# Reading an antibody interface with a protein E-like adhesin domain

An antibody facing this site had to satisfy two kinds of chemistry at once. The target, a surface-adhesin protein E-like domain-containing protein from Flavobacteriaceae, offered strands and loops in which hydrophobic side chains lay among acidic and other polar ones. Hydrophobic groups reward close, well-shaped cover, whereas charged groups need a partner if they are to give up their water. All structures and binding effects described here were computed, not measured.

Target sequence: MKYLIILFFAFYLNANSQTSDWKLLNENEEYKLFTRDHSDKAAWYKIEYKKIKVNETIFGNKQKIKKILILHKFDCENKMIGTLAEISYDENGDTIDSNDYGKYADLENVIPDSLGEMILFKFCN

Starting antibody Fv: VH: EVQLVESGGGLVQPGGSLRLSCAASGFYIKYYIIHWVRQAPGKGLEWVAYIYPKYGETYYADSVKGRFTISADTSKNTAYLQMNSLRAEDTAVYYCARSRPNRPPIFGYYPYFTYWGQGTLVTVSS VL: DIQMTQSPSSLSASVGDRVTITCRASQSIDDALAWYQQKPGKAPKLLIYSASYLKSGVPSRFSGSRSGTDFTLTISSLQPEDFATYYCQQYYSKSWTFGQGTKVEIK

Residues are numbered sequentially along each chain, and antibody residues are marked heavy or light. Each variant was made from, and compared with, the best design up to that point, called the baseline.

## Heavy Y31R/Y109N

Heavy Y31R/Y109N was predicted to destabilize the complex severely. In the baseline, heavy Y31 in CDR-H1 lay against target N99, and heavy Y109 in CDR-H3 covered target I111. With both rings replaced by polar side chains, the antibody could not be placed reliably, so there were no new contacts to interpret. Lost aromatic surface was a plausible cause, but the blame could not be divided between the substitutions.

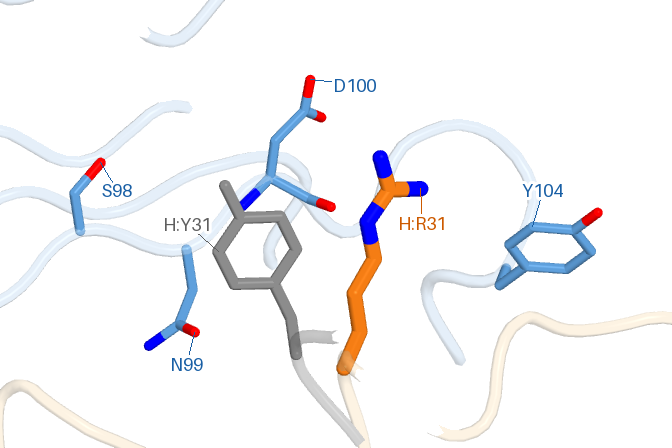
Heavy Y31R near target S98, N99, D100 and Y104, with the old side chain gray, the new one orange and target residues blue. In every panel, a dashed line is a polar contact in that particular model; only those that persist from model to model count as bonds in the text.

## Heavy Y52H

With heavy Y52H, the modelled interaction stayed about as strong as before. Histidine at this CDR-H2 position rested against target F59, as tyrosine had, suggesting that a smaller ring could do the same job. Heavy K54 lost its hydrogen bond to target N99, while contacts appeared elsewhere with target E108 and N109. The baseline was kept.

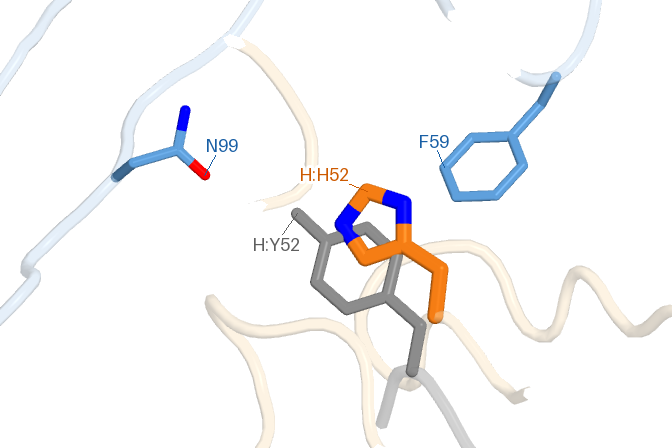
Heavy Y52H with target F59 and N99.

## Heavy G108Y

Heavy G108Y left the prediction essentially level. The CDR-H3 glycine had only grazed target I111, and the tyrosine found no consistent partner, although heavy R103 gained a contact with target E86. A large side chain evidently added little when it did not settle against the target, and it was not retained.

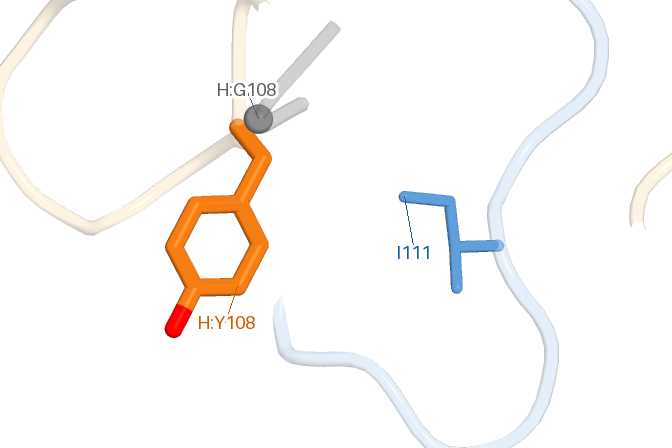
Heavy G108Y beside target I111.

## Heavy Y32F

Heavy Y32F came out neither ahead nor behind in the prediction. This CDR-H1 substitution removed only a hydroxyl group, and the ring still lay against target Y101. The ring therefore seemed to be the useful part in this setting. With nothing gained, tyrosine stayed.

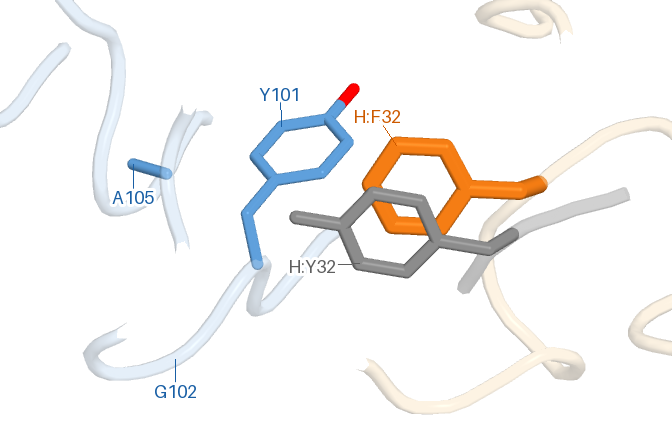
Heavy Y32F with target Y101, G102 and A105.

## Heavy G26A

Heavy G26A was predicted to stabilize the complex. At the start of CDR-H1, glycine had made only glancing contact with target Y104, whereas alanine set a methyl group against it. Farther away, heavy N102 gained hydrogen bonds to target E86 and Y101, and heavy Y109 gained one to the backbone of target N109. Alanine also restricts the backbone more than glycine does, so the benefit may have combined local packing with a better-seated antibody. This variant became the baseline.

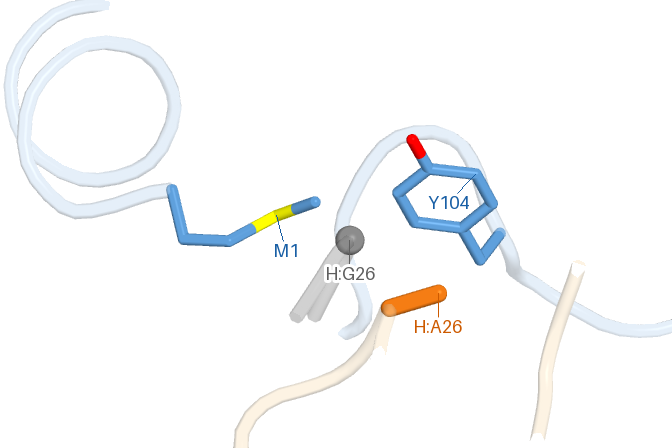
Heavy G26A with target M1 and Y104.

## Heavy P105Y

Heavy P105Y made the modelled interaction weaker. The CDR-H3 proline had fitted against both I68 and I70 on a target strand, but tyrosine kept only I68. The antibody shifted, gaining contacts through heavy Y28 while losing the one between heavy A26 and target Y104. Proline's compact shape and constrained backbone probably suited this patch better, and it was kept.

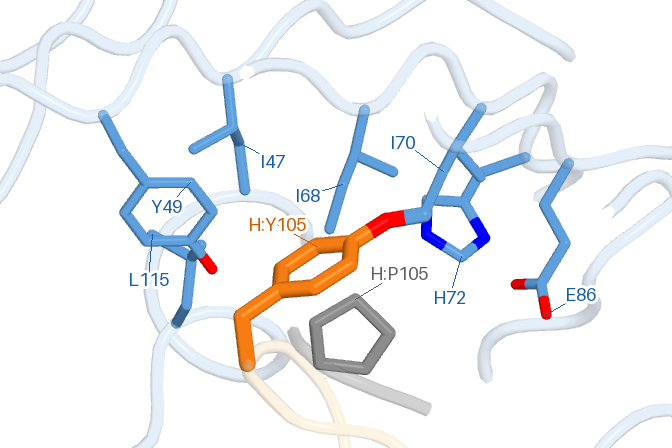
Heavy P105Y with target I47, Y49, I68, I70 and L115.

## Heavy Y31T/F107Y

Heavy Y31T/F107Y came out behind in the prediction. Heavy Y31 had covered target N99 and D100, which the shorter threonine only skimmed. In CDR-H3, heavy F107 had touched target H72 and I81; tyrosine kept H72 and hydrogen-bonded to it, but gave up I81. The salt bridge from heavy R100 to target E108 also disappeared. The new hydrogen bond apparently did not repay these losses, though neither substitution was tested alone. Both were dropped.

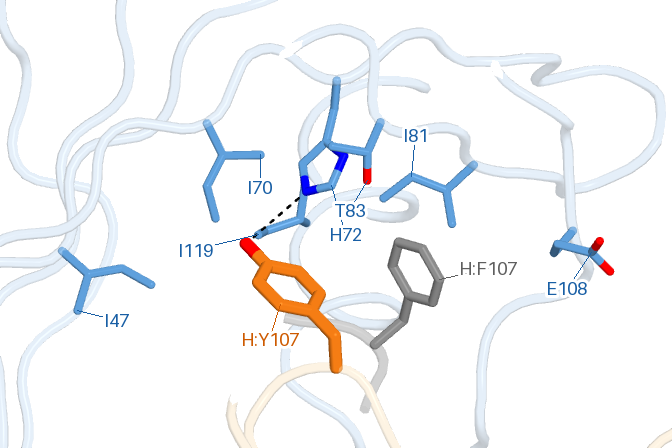
Heavy F107Y with target I70, H72, I81 and T83.

## Heavy I33L

Heavy I33L was predicted to destabilize the complex. Isoleucine at this CDR-H1 position had pressed against target F59, whereas leucine held no lasting contact, and the binding pose moved. The two residues are isomers that differ in where they branch, so the result pointed to shape as the requirement. Isoleucine remained.

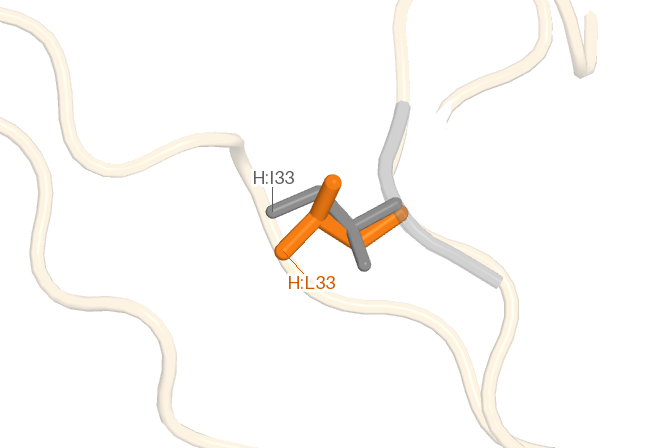
Heavy I33L, with the old binder laid onto the new pose.

## Heavy I33W

The modelled interaction got weaker with heavy I33W. Tryptophan merely brushed target I58 and did not take over the contact with target F59. The antibody moved, and heavy Y52 lost F59 as well. Since neither an isomer nor a large ring reproduced isoleucine's fit, hydrophobicity alone seemed insufficient here. The baseline was unchanged.

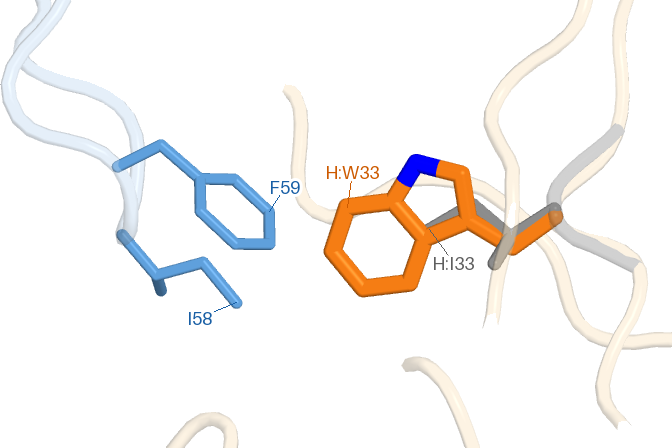
Heavy I33W with target I58 and F59, the old binder laid onto the new pose.

## Heavy P101L

Heavy P101L came out ahead in the prediction. This CDR-H3 proline had sat at the edge of contact with target I58 and Y101. Leucine reached target F59, adding hydrophobic cover to a ring already approached from CDR-H1 and CDR-H2, which probably contributed to the gain.

The pose also shifted, bringing heavy Y28 against target Y101 and Y104, and heavy Y31 against target Y101. Heavy V2 lost target Y104, and heavy Y32 lost its hydrogen bond to the backbone of target Y101. The same losses had accompanied the substitutions at heavy 33, so they alone did not decide an outcome. Leucine joined heavy A26 in the baseline.

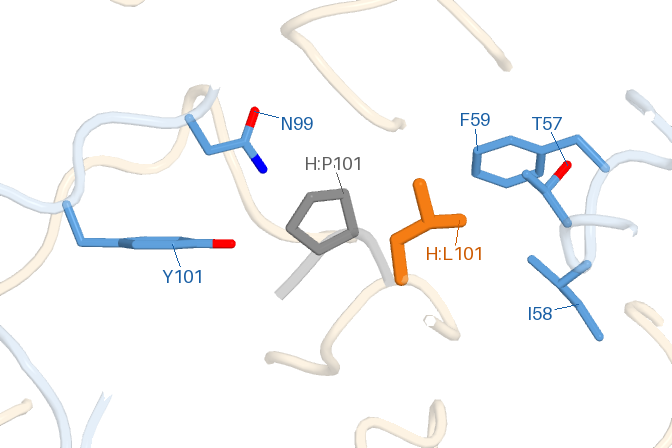
Heavy P101L with target T57, I58, F59, N99 and Y101.

## Heavy N102Y

Heavy N102Y weakened the modelled interaction. In the new baseline, this CDR-H3 asparagine hydrogen-bonded to the backbone of target E56 and I58 and nestled against target T57 and I58. Tyrosine made only marginal contact with target N55, Q63 and E86. Heavy R103 also lost its salt bridge to target E86, although heavy R100 regained one to target E108. A short amide can pair with exposed backbone at close range, which the bulky ring presumably could not do. Asparagine was retained.

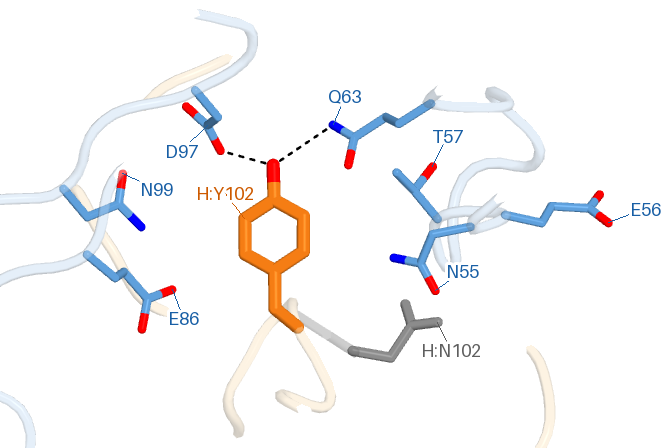
Heavy N102Y with target N55, E56, T57, Q63 and E86.

## Heavy P104I

Heavy P104I fell behind the baseline in the prediction. The CDR-H3 proline had rested on target N55, while isoleucine met target I68, I70 and E86 instead. That looked like a reasonable hydrophobic exchange, so the new contacts did not readily explain the result. Heavy N102 did lose its packing with target I58, hinting that proline helped hold the neighboring loop in shape. The substitution was not adopted.

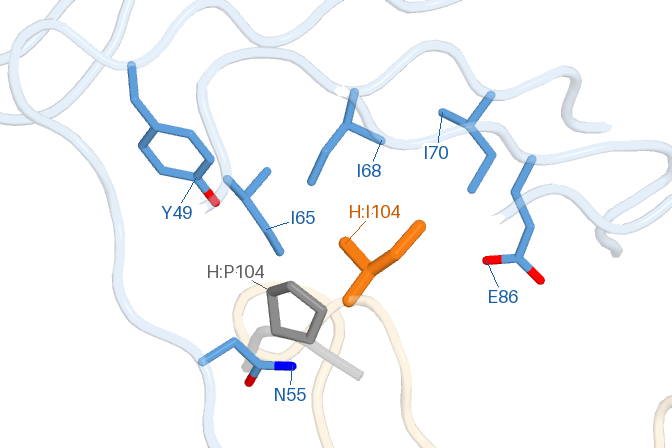
Heavy P104I with target N55, I65, I68, I70 and E86.

## Heavy E57N/P104I

Heavy E57N/P104I was predicted to destabilize the complex. In CDR-H2, asparagine preserved the contact that glutamate had made with target F59. Heavy I104 left target N55 and this time scarcely reached target E86. Heavy N102 again lost its packing with target I58, and the salt bridge from heavy R103 to target E86 broke. The outcome resembled that of heavy P104I alone, giving no clear sign that heavy E57N helped or hurt. Neither was carried forward.

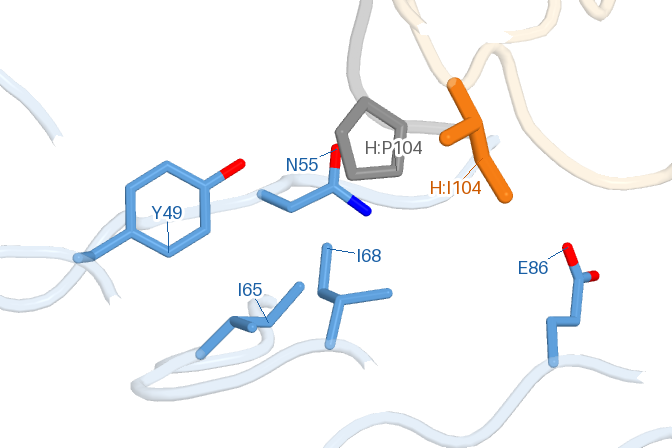
Heavy P104I, in the E57N/P104I variant, with target N55, I65, I68 and E86.

## Heavy Y55S/P104I

With heavy Y55S/P104I, the modelled interaction became much weaker. Heavy Y55 in CDR-H2 had served both chemistries of the site, lying against target F59 and D97 and hydrogen-bonding to D97. Serine kept a hydroxyl but made no stable contact, probably for lack of reach. Heavy I104 touched target I70, and heavy N102 once more lost its packing with target I58. Because the drop exceeded that for heavy P104I alone, removing the tyrosine likely carried its own cost. The baseline stood.

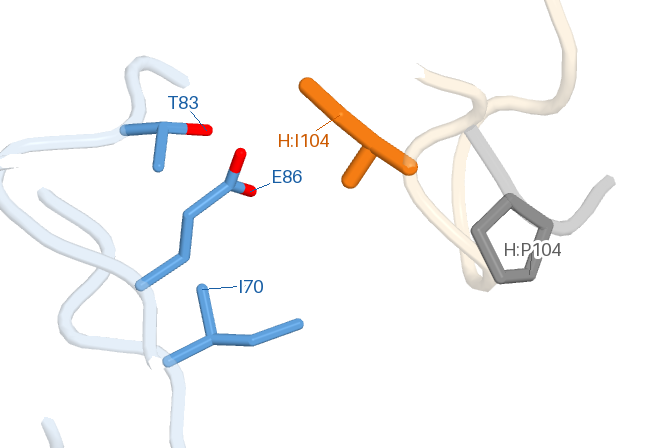
Heavy P104I, in the Y55S/P104I variant, with target I70, T83 and E86, the old binder laid onto the new pose.

## Heavy R103K with light Y53N

Heavy R103K with light Y53N strengthened the modelled interaction. The CDR-H3 arginine had formed salt bridges with target E86 and D97, and lysine kept only D97. In CDR-L2, light Y53 had lain against target I111 and P112, while asparagine had no regular partner.

Both positions thus gave up contacts, and the gains appeared elsewhere. Heavy R100 paired with target D106, light K55 paired with target E108, and heavy L101 reached target T57. A better overall arrangement of charges may have been responsible, but neither substitution could be credited separately. Both entered the baseline.

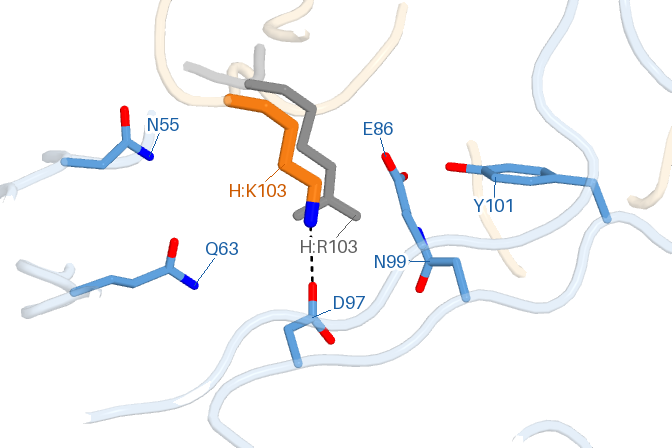
Heavy R103K with target E86, D97, N99 and Y101.

## Heavy Y109G with light K94Y

Heavy Y109G with light K94Y came out far behind in the prediction. Heavy Y109 by now hydrogen-bonded to target T83 and lay against target E86, and glycine replaced neither interaction. In CDR-L3, tyrosine settled against target I58, which lysine had only approached. Meanwhile, heavy I33 and Y55 lost their contacts with target F59, and heavy R100 lost its salt bridge to target D106. Both variants that removed heavy Y109 fared very poorly, suggesting that it mattered, although each included another substitution. This pair was discarded.

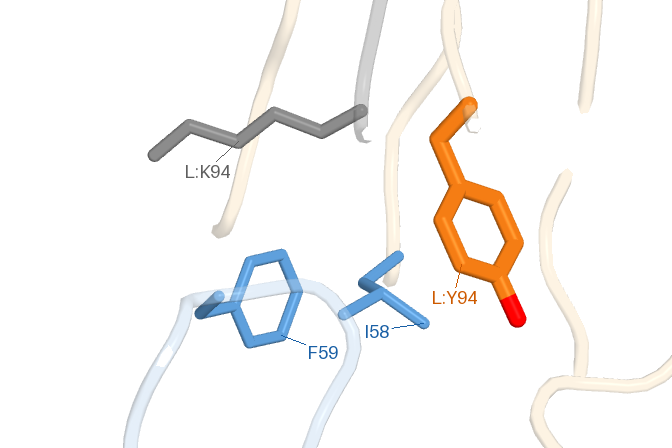
Light K94Y with target I58 and F59.

## Heavy Y50T

Heavy Y50T was predicted to destabilize the complex sharply. The CDR-H2 tyrosine had bordered target F59, and threonine made no sustained contact. Heavy Y55 also lost F59, and the salt bridge between heavy R100 and target D106 disappeared. New contacts, including heavy Y59 against target F59, did not compensate. Heavy Y50 probably helped organize the pocket around that ring, and it was kept.

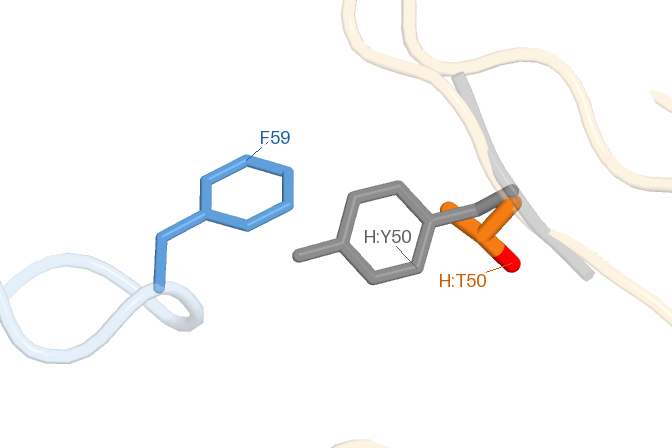
Heavy Y50T beside target F59.

## The resulting design

The best design carried heavy G26A/P101L/R103K and light Y53N. It came out far ahead of the starting antibody in the prediction, with a confidently modelled interface.

Final sequence: VH: EVQLVESGGGLVQPGGSLRLSCAASAFYIKYYIIHWVRQAPGKGLEWVAYIYPKYGETYYADSVKGRFTISADTSKNTAYLQMNSLRAEDTAVYYCARSRLNKPPIFGYYPYFTYWGQGTLVTVSS VL: DIQMTQSPSSLSASVGDRVTITCRASQSIDDALAWYQQKPGKAPKLLIYSASNLKSGVPSRFSGSRSGTDFTLTISSLQPEDFATYYCQQYYSKSWTFGQGTKVEIK

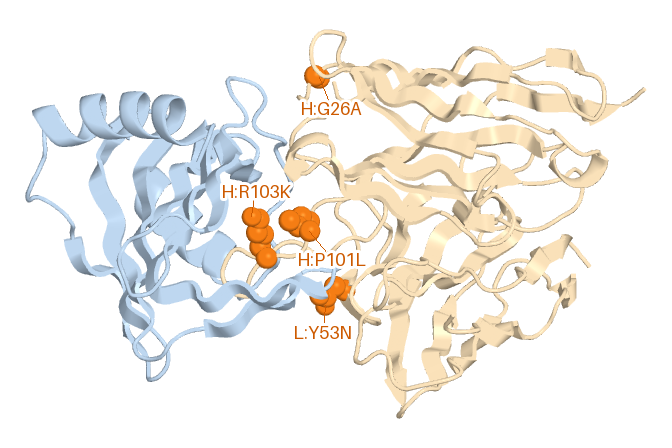
The whole final complex, with the target pale blue, the binder pale orange and side chains that differ from the start as orange spheres.

## What this target wants from a binder

The predictions favored a closely fitted enclosure for target F59, built from heavy I33, Y50, Y52, Y55 and L101, with heavy E57 alongside. Heavy 33 preferred isoleucine, heavy 50 tyrosine and heavy 101 leucine, while heavy 52 accepted histidine. Around target Y101 and Y104, the favored design placed the rings of heavy Y28, Y31 and Y32 and a small alanine at heavy 26.

In CDR-H3, the predictions favored asparagine at heavy 102 for the target backbone, and prolines at heavy 104 and 105, probably for loop shape. Heavy I106 and F107 covered the hydrophobic patch that included target I47, I70 and L115. Positive side chains met the acids: heavy K54 and K103 at target D97, heavy R98 and R100 at target D106, and light K55 at target E108. Tyrosines at heavy 55 and 109 combined packing with hydrogen bonding, though the evidence for keeping them came from paired substitutions.

The changes to avoid, on these predictions, were shrinking the tyrosines at heavy 50 and 55, replacing the prolines at heavy 104 and 105, and adding bulk where a smaller residue already fitted. A new contact was favorable only when the rest of the interface could accommodate it.